User: The target is a CBM-cenC domain-containing protein from Hymenobacter, possibly just one domain of it: MSFFQSARWRQLGRAAAGALLLGACTDRQPELPPLSAGQQPVLSTSFEGLAGWTAADRLASVTQEHARTGRYALKAGRDLEYSLGYSGRLGDLLPQGALRLRLTAWAFTERPTDALLILQVVRPDQNDHSVVYEKLELGRIVTRSGQWTPVSASVELPAEATPDSQLRLYLWYPNALNFIYLDDVALYREDNY
The starting binder is an antibody Fv: VH: EVQLQESGPGLVQPSQSLSITCTVSGFSLTTYNIHWVRQSPGKGLEWLGVILYFGPKPYNAAFISRLSISKDNSKSQVFFKMNSLQTNDTAIYFCVRLRTGRDPHTYWGQGTLVTVSA VL: DVLMTQTPLSLPVSLGDQASISCRSSQTVQTVTGINRLEWYLQKPGQSPKLLIYKASDRASGVPDRFSGSGSGTDFTLKISRVEAADLGVYYCFQTYDHPYTFGGGTKLEIK

A model of the two together, with the target as the first chain:
């Protein structure tokens, strides 16, 4: 399995493909180092407001069908292959820079899912080509249907991810027959300088 | 009647840039992604990258330093540019609407031959 | 990168024969829910590739039922039950699981 080609989001220590059927419990998800107590996110939303989550004409992806906190969550799925996305300038999100970002969120599905959470960093000076394109396979983490499951991952930021680069974050659910829901999304800087 | 058609320079000298325009009809660039693929005797078929309908542009990492893709939705055109060509970049270049989801249809342009020669 | 290995490189046949082409990926191209992101294309001389099979086994629109795809995960097979002259050309497998998307090296189906 090629987790490592796109797997900068993936936690180390995942078993081989045949052993990737983790138990029926989310506590078997690979563990990342704990965040510092009181650490503030560089981005946080429960989708009760949409600051930075742009494209008002994509409001179908903001839903009340399921929410972990508040009234709203983000969805993708059948007839809604991509959600609306976050877009923000790295220099504004990370004024002191960072070597890594930590993503945390909660995900919900009623059936097994091939849905992806995509983080991109693009260079506007190079026609928005991606210098980071990372996908998190939510179905490998969200193994229990009908309940909210915590998800987390770390993404390394290469030197090509300049302060003028744009960070984009969105759901992508190709070939969907059902829906994935995401709520309580946060990003944290993660470095040891 | 979905169609894609590439228009390119034919002959390019080493170290020069390649520009190809893909003109599409029968569908909107606001709803479909456009992929770029080339075919050469030495390396067969190679996927180069994609411009997603809502903006993002994942590229093959082997080409990321010299490739850019852009589009004009109102003109139904996708623009492919590759810098610093060498003789091993000689290939037929295609724009492609790949199938996604439950859609069984993939559409290729006719291809345009680009020869890189002194 | 996912390496796609096709065998054989050349497959000489007589018209009416069965033909079988193998494609092996260096890592799985099957999604969590079991969808194989594997396609088969035929390219005839002077033409662009044409989609035959998607999801490893589903025939594209207009493709005759003498074409069948099978396999999952890393091992895939295209079979042609009765080869016709229109089937001659180069067959490619293609994965759409991970970027970069990658093709097999091709199998030339030709008359002996």
């Amino acid at each position: 399995m090629s987790f490592f080609q796109s797997a900068r989001w993936r936690q180390l220590g995942r078993a081989a493909a045949g052993a990737l059927l983790l138990g029926a419990c989310t506590d078997r998800q690979p563990e990342l180092p704990p965040l510092s107590a009181g650490q503030q996110p560089v981005l946080s939303t429960s989708f009760e407001g949409l600051a930075g989550w742009t494209a008002a004409d994509r409001l179908a992806s903001v839903t009340q069908e399921h929410a972990r906190t508040g009234r709203y969550a983000l969805k993708a799925g059948r007839d809604l292959e991509y959600s609306l996305g976050y877009s923000g300038r790295l220099g504004d999100l990370l004024p002191q820079g960072a070597l890594r970002l930590r993503l945390t969120a909660w995900a919900f599905t009623e059936r097994p899912t091939d849905a992806l959470l995509i983080l991109q960093v693009v260079r506007p000076d190079q026609n928005d080509h991606s210098v980071v394109y990372e996908k998190l396979e939510l179905g490998r983490i969200v193994t229990r249907s009908g309940q909210w499951t915590p998800v987390s991952a770390s993404v390394e930021l290469p030197a090509e991810a300049t302060p003028d680069s744009q960070l984009r974050l969105y759901l992508w659910y190709p070939n969907a027959l059902n829906f994935i829901y995401l709520d309580d999304v946060a990003l944290y800087r993660e470095d040891n300088y | 009647e979905v169609q894609l058609q590439e228009s390119g320079p034919g002959l390019v000298q080493p170290s020069q840039s390649l520009s190809i325009t893909c003109t599409v009809s029968g569908f909107s660039l606001t709803t479909y992604n456009i992929h770029w693929v080339r075919q050469s005797p030495g390396k067969g078929l190679e996927w180069l990258g994609v411009i997603l309908y809502f903006g993002p542009k994942p590229y093959n990492a082997a080409f990321i330093s010299r490739l850019s893709i852009s589009k004009d939705n109102s003109k139904s055109q996708v623009f492919f540019k590759m810098n610093s060509l060498q003789t091993n970049d000689t290939a037929i270049y295609f724009c492609v609407r790949l199938r996604t989801g439950r859609d069984p249809h993939t559409y290729w342009g006719q291809g345009t031959l680009v020869t890189v020669s002194a | 990168d996912v390496l796609m290995t096709q065998t054989p490189l050349s497959l000489p046949v007589s018209l009416g024969d069965q033909a079988s082409i193998s494609c092996r990926s260096s890592q799985t191209v099957q999604t969590v829910t079991g969808i194989n992101r594997l396609e088969w294309y035929l390219q005839k001389p002077g033409q662009s590739p044409k989609l035959l099979i998607y999801k490893a086994s589903d025939r594209a629109s207009g493709v005759p039922d003498r074409f069948s795809g099978s396999g999952s995960g890393t091992d895939f097979t295209l079979k042609i039950s009765r080869v016709e002259a229109a089937d001659l050309g180069v067959y490619y497998c293609f994965q759409t699981y991970d970027h970069p998307y990658t093709f097999g090296g091709g199998t030339k189906l030709e008359i002996k």
Where does it sit?

Expert: The heavy-chain CDR-H2 loop lies across target Tyr82, Gln120, Tyr133, Tyr170 and the stretch from Asn127 to His129, while CDR-H3 reaches Asn175. The light chain meets target Asp114, Lys135, Glu137 and Arg140. Numbering is sequential along each chain. All structures and outcomes here are computed, with no assay behind them. Each mutant is compared with the reference, the best design up to that point.

User: Would heavy-chain P58L be a step backward?

Expert: No, it is a predicted step forward and becomes the reference. Leu58 rests against target Tyr133, as proline did. Nearby, heavy-chain Asn33 gains a hydrogen bond to target Tyr82, the Lys57 backbone bonds to Gln120, and Phe54 meets Arg58. Removing the rigid proline may let CDR-H2 settle more closely.

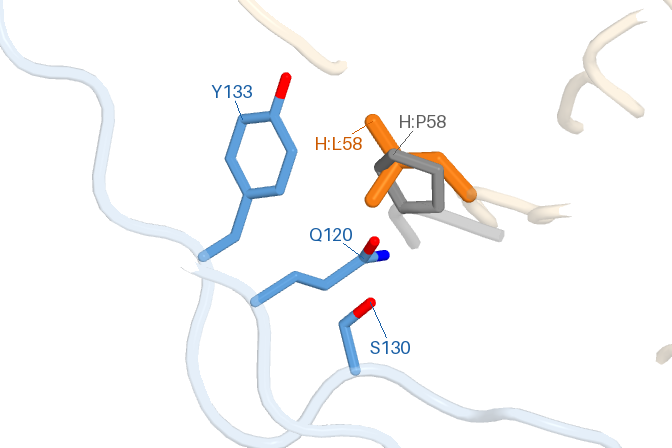
Heavy-chain P58L, with the old side chain gray, the new one orange, and target Gln120, Ser130 and Tyr133 blue. The close-ups each come from a single predicted structure, whose polar contacts are dashed; the text counts only contacts that most of the models share.

User: Explain what heavy-chain L58Y does to binding.

Expert: It impairs predicted binding, so leucine stays. Tyrosine still touches target Tyr133, and heavy-chain Tyr53 even gains contact with Arg58. The contacts don't explain the decline, though a large aromatic ring may fit less comfortably here.

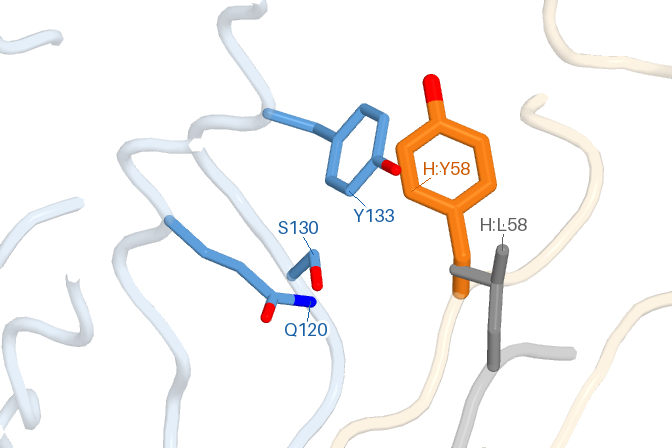
Heavy-chain L58Y beside target Gln120, Ser130 and Tyr133.

User: Can you tell me whether heavy-chain F54N damages the interface?

Expert: Yes, binding is predicted to suffer, and Phe54 is kept. Its ring lies against target Arg58, Tyr82 and Tyr170, whereas asparagine only grazes Arg168. Neighbors gain some contacts, but heavy-chain Lys57 loses its bond to Gln120. A small polar side chain probably cannot cover this aromatic patch.

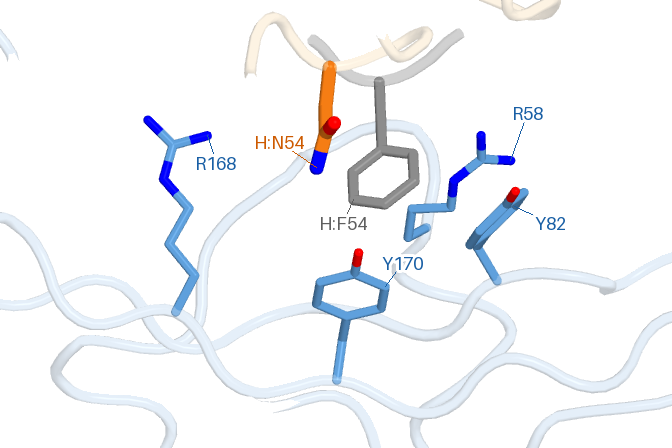
Heavy-chain F54N among target Arg58, Tyr82, Arg168 and Tyr170.

User: Does heavy-chain L52Y + light-chain T33I weaken or strengthen binding?

Expert: The pair weakens predicted binding, and neither mutation is kept. Heavy-chain Leu52 only brushes target Tyr82 and Tyr170, while tyrosine presses against Tyr82. Light-chain Ile33 keeps threonine's contact with target Pro112, Thr113 and Asp114, including the backbone bond, but lacks the hydroxyl that bonds to Asp114. That loss is a plausible cause, though this mutant cannot separate the two changes.

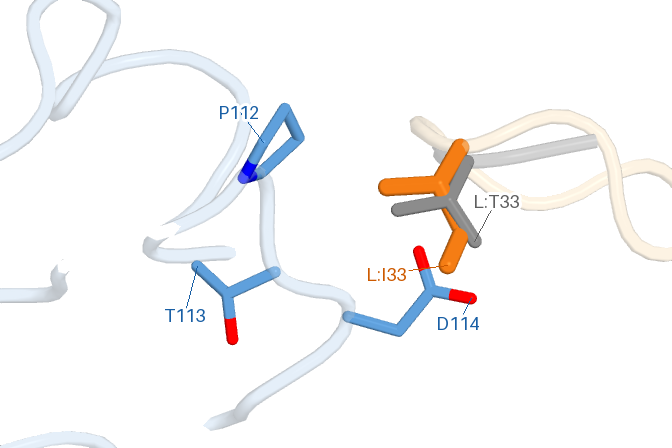
Light-chain T33I against target Pro112, Thr113 and Asp114.

User: Would heavy-chain L58I + G101L set the binder back?

Expert: Yes, modelled binding worsens, and the reference stands. Ile58 stays on target Tyr133 and adds Phe4. In CDR-H3, Leu101 leans on target Asn175 and Ala176 but gives up glycine's backbone bond to Asn175. Heavy-chain Thr100 also loses its bond to Glu81, and Phe54 leaves Arg58. Trading hydrogen bonds for nonpolar contact may be costly, but either mutation could be responsible.

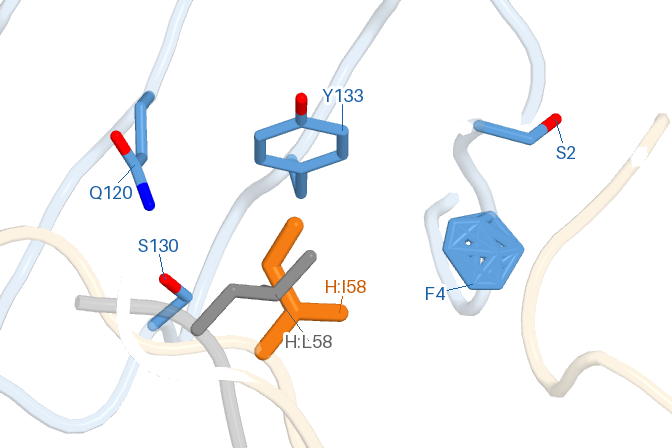
Heavy-chain L58I with target Phe4, Gln120, Ser130 and Tyr133.

User: What does light-chain D98P do to binding?

Expert: It impairs binding in the prediction, so aspartate stays. Asp98, in CDR-L3, forms a salt bridge with target Lys135, which uncharged proline hardly reaches. The lost charge pair is the likeliest reason, although proline also constrains the backbone.

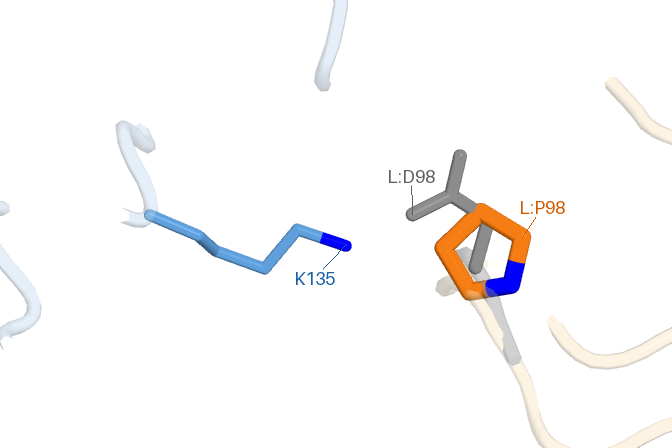
Light-chain D98P opposite target Lys135.

User: Does heavy-chain N33R + G101T harm the interface?

Expert: Yes, predicted binding suffers badly, and both are dropped. Arg33 keeps asparagine's hydrogen bond to target Tyr82, and Thr101 bonds to both the backbone and side chain of Asn175, in place of glycine's backbone bond. However, heavy-chain Lys57 loses Gln120 and Thr100 loses Glu81. The long arginine or the branched threonine may disturb its neighbors, but the contacts don't account for so large a drop.

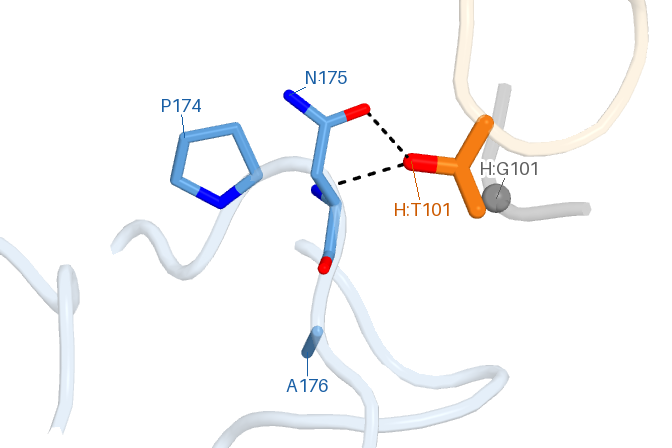
Heavy-chain G101T near target Pro174, Asn175 and Ala176.

User: Is binding weaker or stronger with light-chain T33L?

Expert: It is predicted to be far weaker, so threonine remains. Like isoleucine, leucine preserves the contact with target Pro112 through Asp114 and the backbone bond, but loses the side-chain bond to Asp114. With no second mutation involved, this suggests that the carboxylate needs a small hydroxyl-bearing partner here.

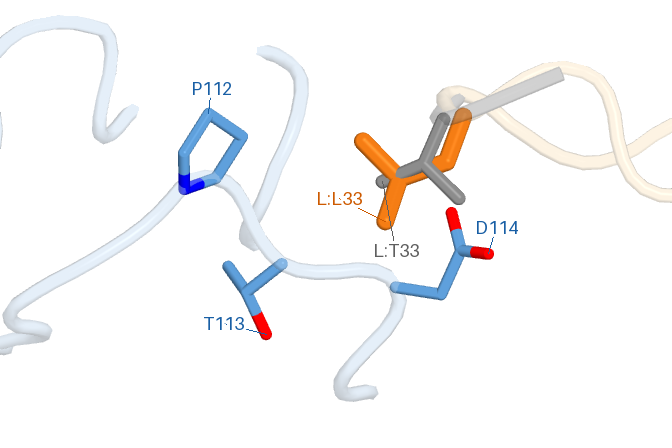
Light-chain T33L against target Pro112, Thr113 and Asp114.

User: Would heavy-chain G101N be a step backward?

Expert: No, the prediction is a step forward, and this mutant becomes the reference. Glycine offered just its backbone bond to target Asn175. Asparagine's side chain bonds to the backbone of target Gly77, Tyr173, Asn175 and Ala176, and its own backbone bonds to Glu81, which heavy-chain Thr100 releases. An amide both donates and accepts hydrogen bonds, so it seems well matched to this exposed backbone. Leucine cannot make such side-chain bonds, and threonine's reach only Asn175.

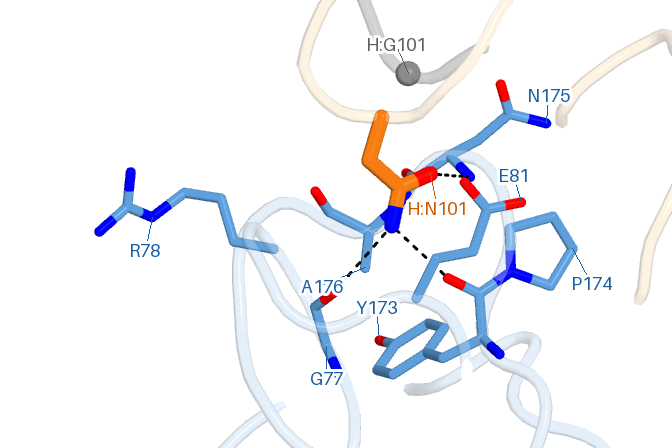
Heavy-chain G101N among target Gly77, Glu81, Tyr173, Pro174, Asn175 and Ala176.

User: Explain what heavy-chain L52E + light-chain H99F does.

Expert: It enhances predicted binding, and both mutations enter the reference. Heavy-chain position 52 trades leucine's contact with target Tyr82 for glutamate's hydrogen bonds to Gln120 and Tyr170. Light-chain position 99 moves from target Trp172 as histidine to Tyr133 as phenylalanine. Heavy-chain Pro56 gains Val122 and Lys57 gains a bond to Asn127, while Asn101 loses Gly77. The polar bonds and the aromatic pairing could both help, so neither mutation gets sole credit.

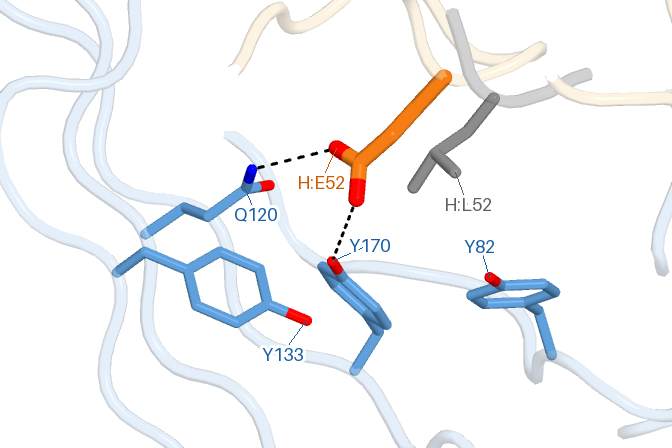
Heavy-chain L52E with target Tyr82, Gln120, Tyr133 and Tyr170.

User: Could you tell me whether heavy-chain N33I damages the interface?

Expert: Yes, computed binding suffers, and asparagine stays. Asn33, in CDR-H1, hydrogen-bonds to target Tyr82, whereas isoleucine finds no lasting contact. Heavy-chain Phe54 also leaves Tyr170, and Lys57 swaps its bonds to Asn127 for a salt bridge with Asp128. Asn33 may help position neighboring CDR-H2, although the arginine mutant suggests that bonding to Tyr82 is no guarantee on its own.

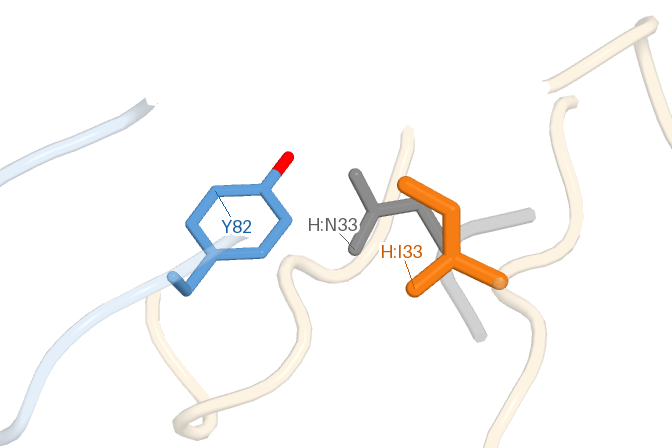
Heavy-chain N33I near target Tyr82.

User: Does heavy-chain T106S weaken or strengthen binding?

Expert: Neither; predicted binding is about steady, and the reference keeps threonine. Neither side chain at this CDR-H3 position makes sustained contact with the target, so removing a methyl group probably matters little. Heavy-chain Phe54 loses contact with target Tyr82, at no evident cost.

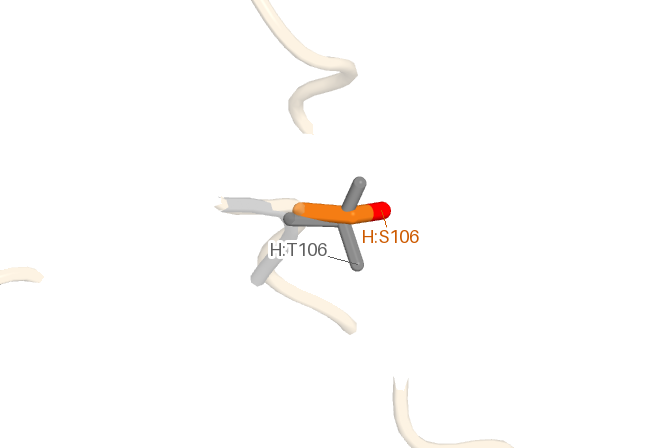
Heavy-chain T106S, with no target residue close enough to be drawn.

User: Would heavy-chain G55L + light-chain D98I be a setback?

Expert: Yes, predicted binding worsens sharply, and neither is kept. Heavy-chain Gly55 only skims target Asp128, while leucine lies on Tyr82 and Tyr170 in a shifted pose. Heavy-chain Phe54 loses Tyr170, and Glu52 loses its bonds to Gln120 and Tyr170. Light-chain Ile98 touches target Gln5 instead of forming the Lys135 salt bridge. Crowding in CDR-H2 and the missing charge may both contribute, but their shares are unknown.

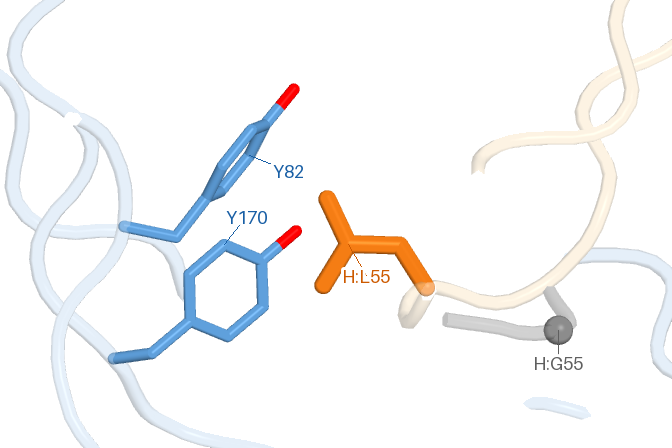
Heavy-chain G55L near target Tyr82 and Tyr170, with the old binder laid onto the new pose.

User: How does heavy-chain P56G affect binding?

Expert: It impairs predicted binding, so proline stays. Pro56 nestles against target Gln120 and Val122, whereas glycine just brushes Arg168. Heavy-chain Glu52 loses its bond to Gln120, and Lys57 loses a bond to Asn127 and its backbone pairing with Asp128, despite gaining a salt bridge there. Unlike the proline at 58, this one seems useful for both packing and loop shape.

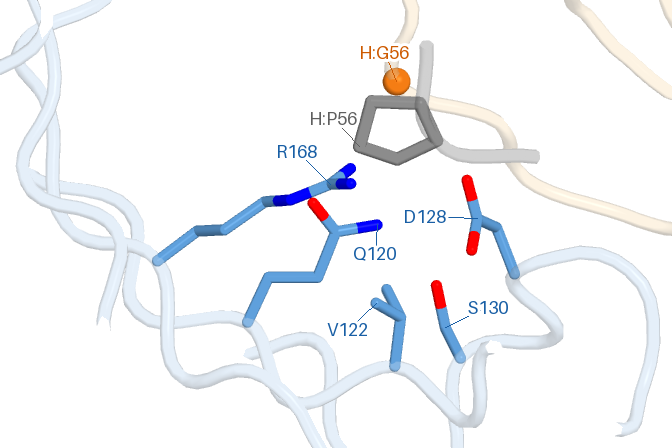
Heavy-chain P56G among target Gln120, Val122, Asp128, Ser130 and Arg168.

User: Which design comes out best?

Expert: The one carrying heavy-chain L52E + P58L + G101N and light-chain H99F. It is predicted to bind far better than the start, with a confidently modelled interface.
Its sequence is: VH: EVQLQESGPGLVQPSQSLSITCTVSGFSLTTYNIHWVRQSPGKGLEWLGVIEYFGPKLYNAAFISRLSISKDNSKSQVFFKMNSLQTNDTAIYFCVRLRTNRDPHTYWGQGTLVTVSA VL: DVLMTQTPLSLPVSLGDQASISCRSSQTVQTVTGINRLEWYLQKPGQSPKLLIYKASDRASGVPDRFSGSGSGTDFTLKISRVEAADLGVYYCFQTYDFPYTFGGGTKLEIK

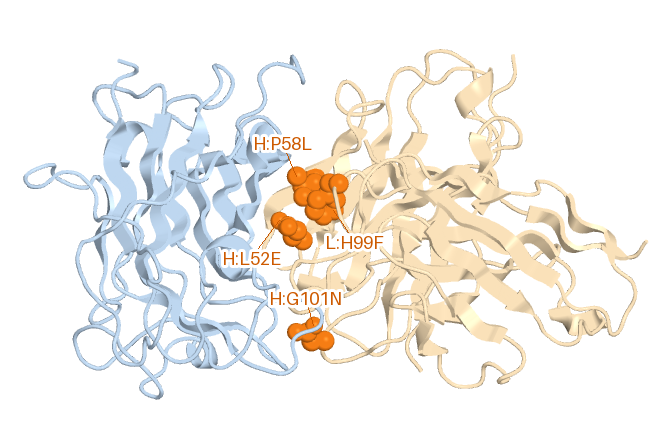
The whole final complex, with the target pale blue, the binder pale orange, and side chains that differ from the start as orange spheres.

User: What does this target want from a binder?

Expert: In the heavy chain, the predictions favor aromatic Phe54 over target Tyr82 and Tyr170, Pro56 against Gln120 and Val122, and Leu58 on Tyr133. They also favor short polar side chains: Asn33 for Tyr82, and Asn101 for the backbone around Asn175.

In the light chain, they favor Thr33's hydroxyl for target Asp114 and Asp98's negative charge for Lys135. Heavy-chain Glu52, bonding to Gln120 and Tyr170, and light-chain Phe99, on Tyr133, are supported only as a pair.

The predictions argue against replacing those polar anchors with nonpolar residues, shrinking heavy-chain Phe54 or Pro56, or putting tyrosine at heavy-chain 58. Bulk at heavy-chain 55 is suspect too, though it never appears alone.